The binding site on this hydrogenase maturation protease, from an unclassified Candidatus Omnitrophota bacterium, mixes greasy helical side chains with histidine-bearing loops and scattered charges. A binder must cover the nonpolar surface while accommodating polar groups that are costly to strip of water.

The target sequence, possibly one domain of the protein: MKTLVIGYGNTLRCDDGVGIHVAQEIEKEGFDGVEVRTCQQLHMDLVSEFGDYDRIILADASVDGEEVEMRKIRPTSQNFMASSHHLGPELLLRLSEITHFGEPELYLCMVRGRCFDYGDQLSEEAKGRARSAIGQIKNLIAEGGVTVDARS

The starting 69-residue minibinder: SSELIKQVFYFLARVAEELIKRLAESGKEEEAERHDKELQKLIKEFEAADPDEQEDVLEKMEEFLAQFQ

All structures here were predicted, and every effect on binding reflects a model's judgment of the interface, not a measurement.

On the binder's first helix, L4 met the target's H86, L87 and L91, V8 and F11 lay against M44, L12 touched I98, and V15 rested on T99 and F101. From the third helix, L58 and E62 reached F80, and L65 met I98. Salt bridges joined the binder's R14 and E62 to the target's D45 and R94, respectively. Each mutant was built on, and compared with, the best design so far, called the reference.

## Leucine at 7, aspartate at 62

Q7→L with E62→D made binding much less likely, by the model. L7 settled against the target's M44, which glutamine had only grazed, and D62 kept the salt bridge to R94. The binder's L12 gained L95, but V8 lost M44 and L65 lost I98. A small shift in seating may have cost more than the new contacts supplied.

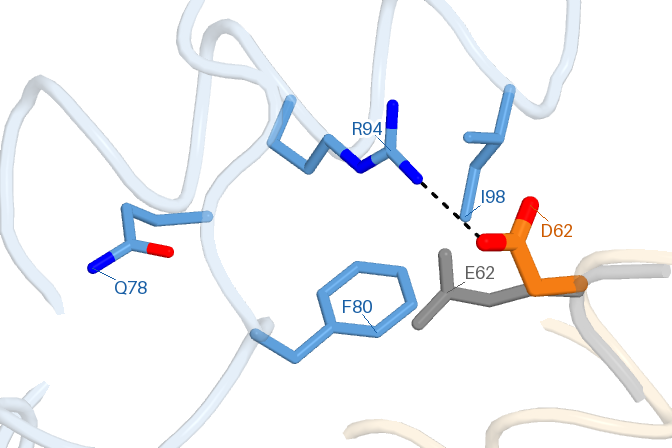
E62→D near the target's Q78, F80, R94 and I98, with the old side chain gray, the new one orange and target residues blue. Each close-up shows one of several predicted models, with close polar atoms joined by dashes; only those that persist from model to model count as bonds in the text.

## Tyrosines at 11 and 62

The model judged the mutant with F11→Y and E62→Y less likely to bind. Y11 covered the target's M44 and V47 as phenylalanine had, while Y62 kept F80 and I98 without the salt bridge. A hydroxyl beside nonpolar side chains may have been a liability, though the paired replacements could not be separated.

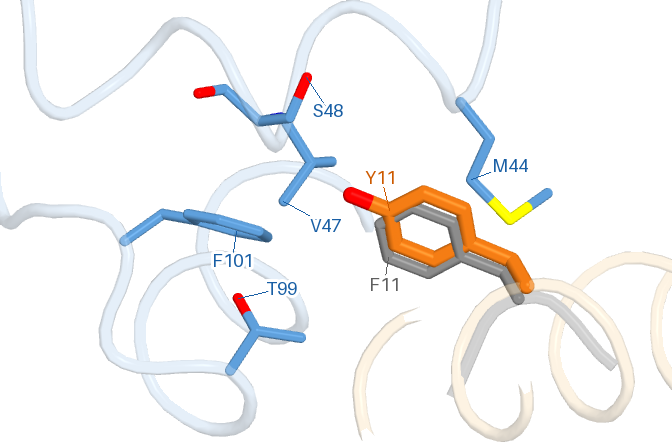
F11→Y with the target's M44, V47, S48, T99 and F101.

## Tyrosine at 59, leucine at 62

E59→Y and E62→L, both in the third helix, lowered the predicted chance of binding. Position 59, previously without a steady partner, now touched the target's F80. L62 held F80 and I98 but could not pair with R94. Extra nonpolar contact was evidently no guarantee of a better fit.

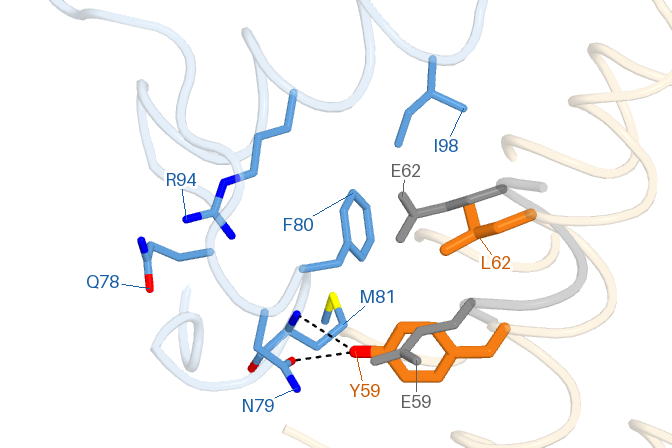
E62→L and E59→Y beside the target's Q78, N79, F80, M81, R94 and I98.

## Isoleucine at 7, serine at 15

With Q7→I and V15→S, the design was less likely to bind, by the model. I7 only brushed the target's M44, and S15 kept T99 but lost F101, plausibly because serine is too small and polar to cover that ring. The binder's L65 and F68 gained backbone hydrogen bonds with H100, while the R14 salt bridge and Q69's contact with H100 disappeared.

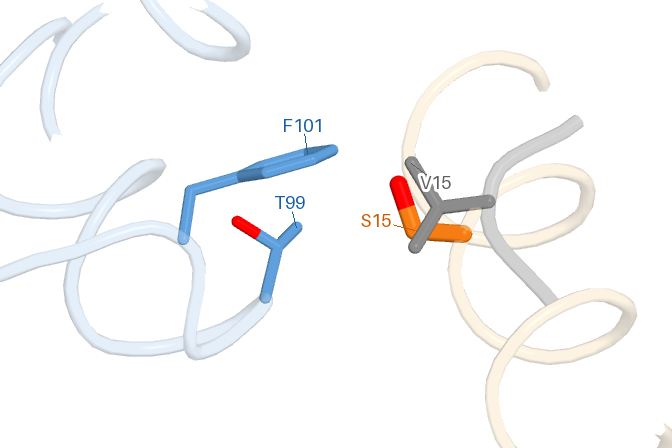
V15→S next to the target's T99 and F101.

## Isoleucine at 7, aspartate at 12

Pairing Q7→I with L12→D left the mutant far less likely to bind, and the model could not place it reliably. L12 had rested on the target's I98, where a carboxylate would give up water for little return. Since I7 had already appeared in a mutant that docked, aspartate was the stronger suspect.

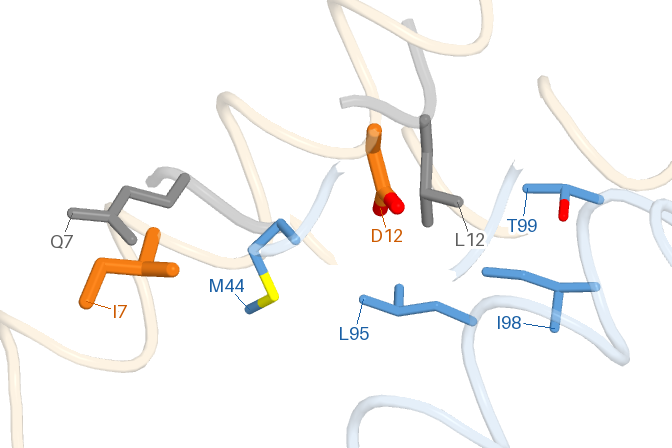
Q7→I and L12→D with the target's M44, L95, I98 and T99.

## Alanine at 55, valine at 62

After E55→A and E62→V, the modelled likelihood of binding was essentially unchanged. A55 let go of the target's M81, V62 retained only I98, and the binder's E59 picked up N79. The salt bridge to R94 therefore seemed dispensable, perhaps because exposed charges are nearly as well satisfied by water. The starting design remained the reference.

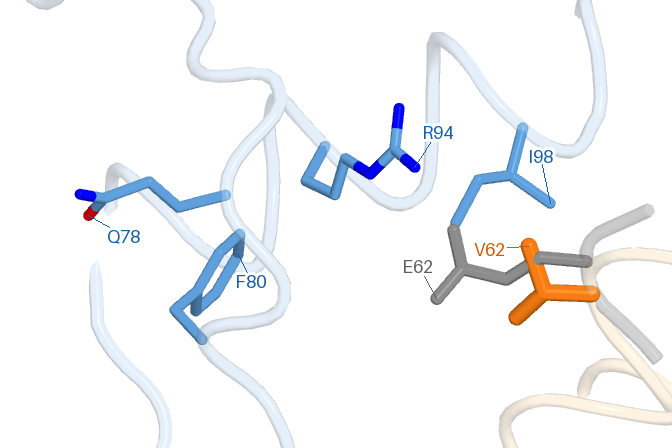
E62→V facing the target's Q78, F80, R94 and I98.

## Valine at 4, methionine at 12

L4→V plus L12→M sharply reduced the predicted likelihood of binding. The shorter V4 still reached the target's H86 but lost L87 and L91. M12 extended beyond I98 to F80 and L95, and the binder's E59 met M81. Uncovering the target's leucines may have outweighed those gains, although methionine could also have fitted poorly.

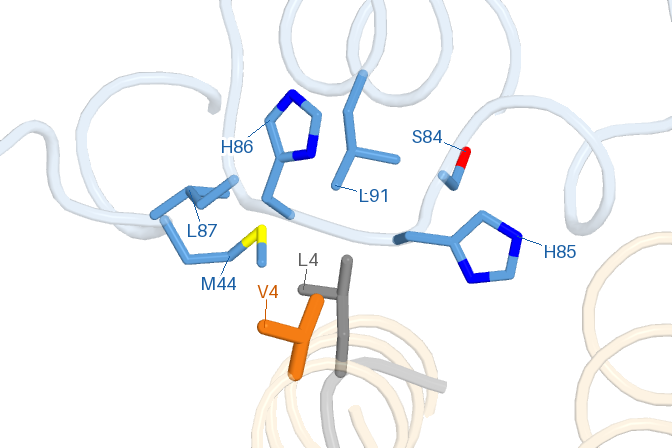
L4→V among the target's M44, S84, H85, H86, L87 and L91.

## Lysine at 58, glutamine at 62

The model found binding much less likely with L58→K and E62→Q, and settled on no dependable arrangement. Both original residues had leaned on the target's F80. Lysine put a charge in place of a nonpolar contact, probably a greater disturbance than neutralizing a glutamate that had already proved replaceable.

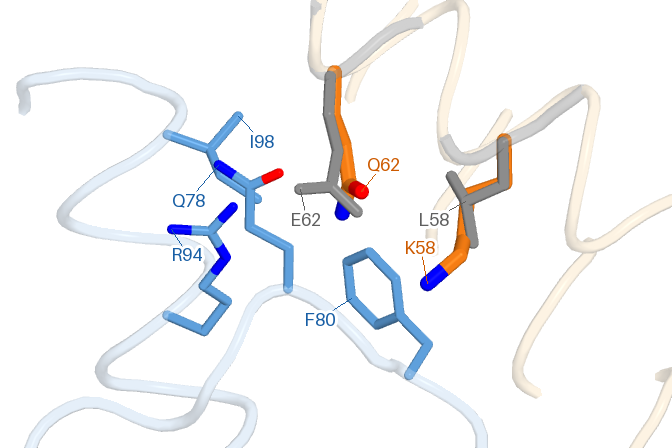
E62→Q and L58→K, laid onto the earlier design's pose, with the target's Q78, F80, R94 and I98.

## Proline at 15, aspartate at 62

A mutant carrying V15→P and E62→D was far less likely to bind, by the model, and had no trustworthy docking position. Proline lacks the backbone NH that a helix needs, so it may have distorted the segment facing the target's T99 and F101. Aspartate at 62, present in an earlier steep decline too, could have shared the blame.

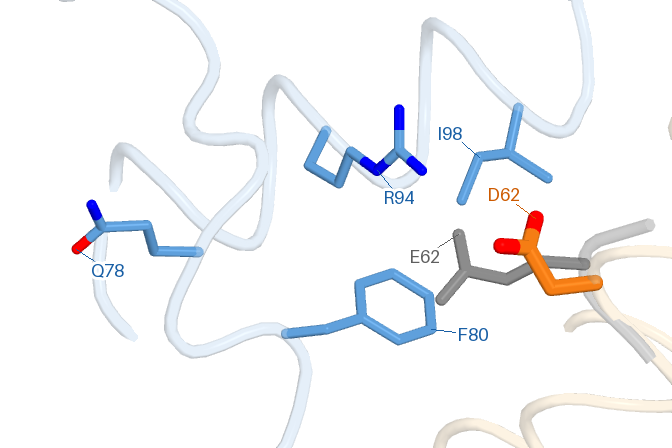
E62→D with the target's Q78, F80, R94 and I98.

## Tryptophan at 62, asparagine at 69

E62→W together with Q69→N made predicted binding less likely. Tryptophan spread across the target's N79, F80, R94, L95 and I98, giving up the salt bridge, and the terminal N69 added a hydrogen bond to H100. These richer contacts did not explain the decline.

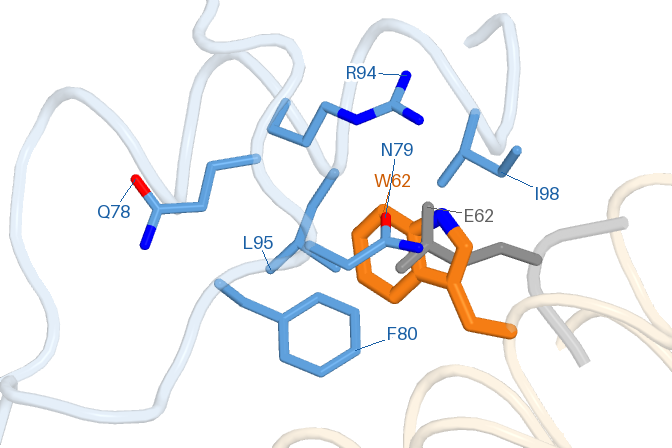
E62→W against the target's Q78, N79, F80, R94, L95 and I98.

## Tyrosine at 19, valine at 62

L19→Y with E62→V made the design more likely to bind, by the model. L19 had lacked a steady partner, whereas Y19 hydrogen-bonded to the backbone of the target's T99. V62 lay on F80 and I98. Because valine had earlier been part of a neutral pair, tyrosine's reach and hydroxyl were the likelier source of the gain. Both replacements entered the new reference.

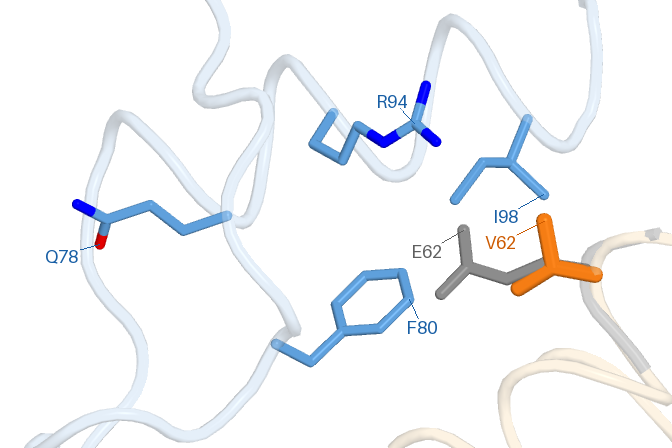
E62→V alongside the target's Q78, F80, R94 and I98.

## Valine at 11, aspartate at 55

Predicted odds of binding fell steeply with F11→V and E55→D, and the binder's placement became uncertain. Valine probably could not span the target's M44 and V47 as the phenyl ring had. Position 55, once in contact with M81, had accepted alanine in a neutral pair, which pointed suspicion toward position 11.

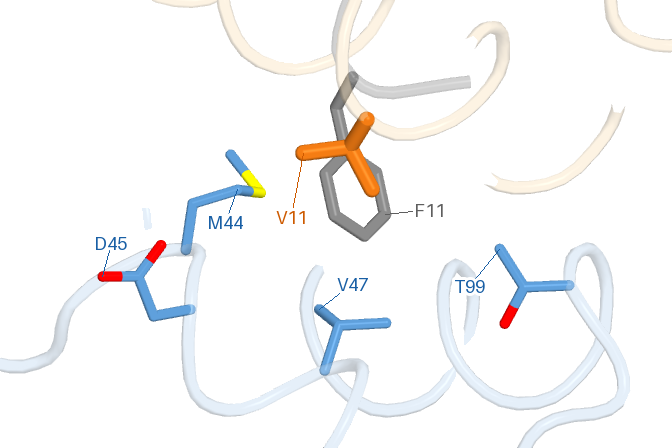
F11→V near the target's M44, D45, V47 and T99.

## Arginine at 7, alanine at 65

Q7→R and L65→A gave a mutant that the model considered less likely to bind. Like glutamine, R7 hardly reached the target's M44. A65 nearly lost touch with I98, and the binder's Y19 no longer hydrogen-bonded to T99. Removing leucine's bulk may have loosened this end of the interface.

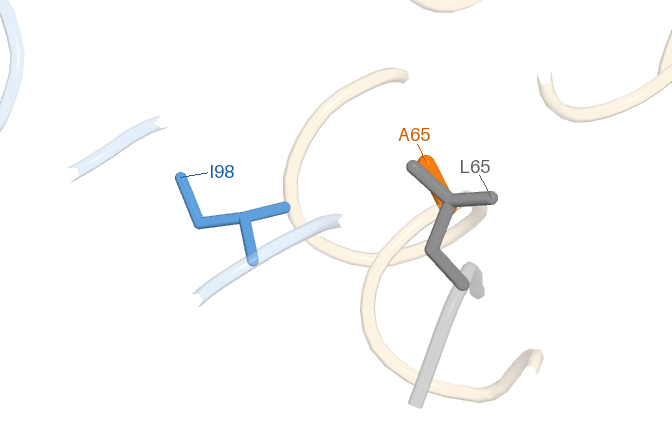
L65→A opposite the target's I98.

## Leucine at 5, histidine at 11

By the model, I5→L with F11→H was much less likely to bind, and no convincing complex emerged. I5 had touched the target's M81, and F11 had covered M44 and V47. Histidine's smaller, polar ring seemed a poor match for that greasy patch, in line with the declines that accompanied tyrosine and valine there.

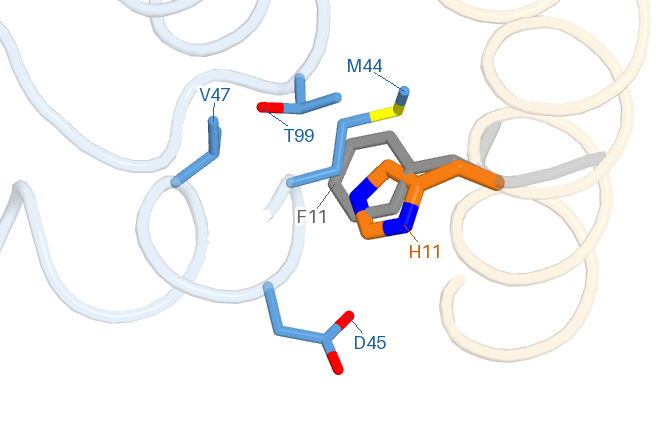
F11→H, laid onto the earlier design's pose, with the target's M44, D45, V47 and T99.

## Valine at 1, phenylalanine at 19

S1→V and Y19→F lowered the modelled chance of binding. Position 1 stayed marginal, skimming only the target's H85, and the binder's L4 lost a contact with M81. F19 touched H100 but, lacking a hydroxyl, could not hydrogen-bond to the T99 backbone. This supported a role for that bond without isolating it.

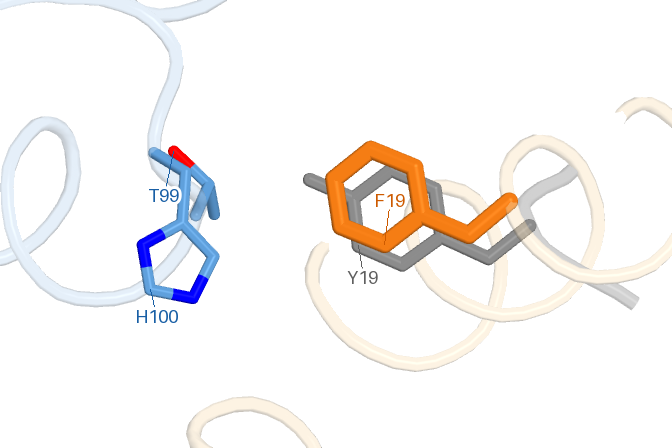
Y19→F beside the target's T99 and H100.

## Methionine at 18, alanine at 26

The model rated E18→M with S26→A more likely to bind. E18 had made no lasting contact, but M18 reached the target's F101, an aromatic partner well suited to its flexible, nonpolar side chain. A26 stayed off the interface, where it may have steadied the first helix. The binder's L65 gained a backbone hydrogen bond with H100, while L4 lost M81. This mutant became the reference.

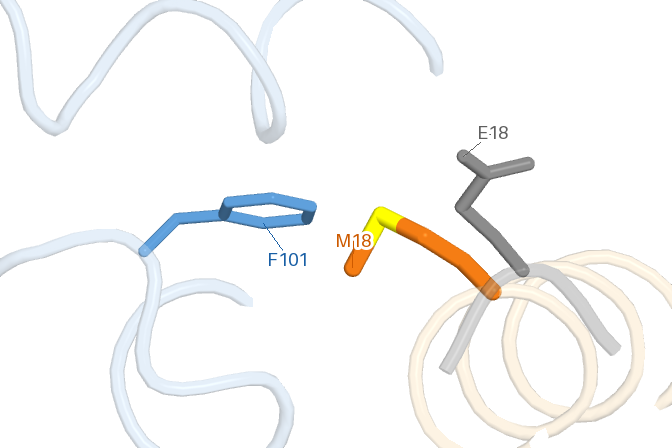
E18→M with the target's F101.

## Glycine at 49, methionine at 65

A49→G and L65→M raised the predicted likelihood of binding. Loop position 49 had no steady target contact before or after. M65 preserved the contact with the target's I98 and the backbone hydrogen bond with H100, and also reached T99. Its longer side chain plausibly filled this corner better, though glycine might have helped the loop. Both replacements were kept.

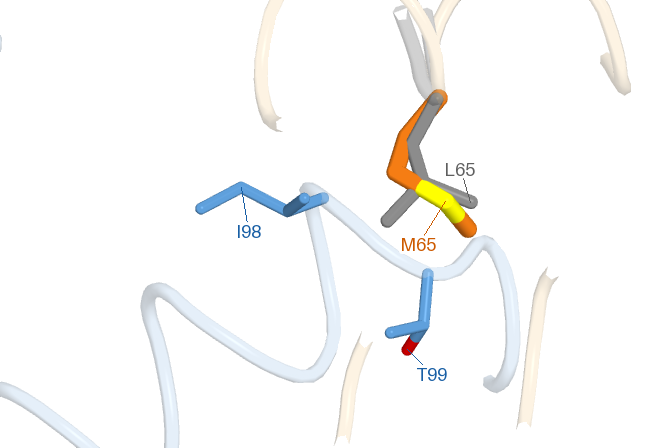
L65→M next to the target's I98 and T99.

## What this target wants

That last mutant was the best overall, combining E18→M, L19→Y, S26→A, A49→G, E62→V and L65→M. By the model, it was far more likely to bind than the starting design, and its interface was predicted with confidence.

Its sequence: SSELIKQVFYFLARVAEMYIKRLAEAGKEEEAERHDKELQKLIKEFEAGDPDEQEDVLEKMVEFMAQFQ

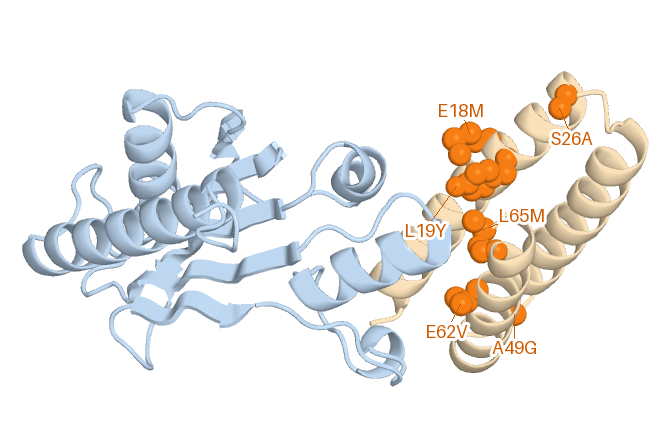
The whole final complex, with the target pale blue, the binder pale orange and side chains that differ from the start as orange spheres.

The predictions favored a largely nonpolar face on the binder's first helix: leucine at 4 against the target's H86 and L91, valine at 8 on M44 and M81, phenylalanine at 11 over M44 and V47, leucine at 12 on I98, and valine at 15 on T99 and F101. On the third helix, they favored leucine at 58 against M81 and compact valine at 62 against I98.

The predicted gains clustered around the target's I98 to F101, with binder methionines at 18 and 65 extending the packing and tyrosine at 19 bonding to the T99 backbone. The binder's R14 kept its salt bridge to D45, whereas the bridge to R94 was expendable.

Because replacements came in pairs, the warnings are inferences. The predictions argued against charges at 12 or 58, polar groups at 11 or 15, proline within the first helix, smaller side chains at 4, 11 or 65, and aspartate or bulky rings at 62.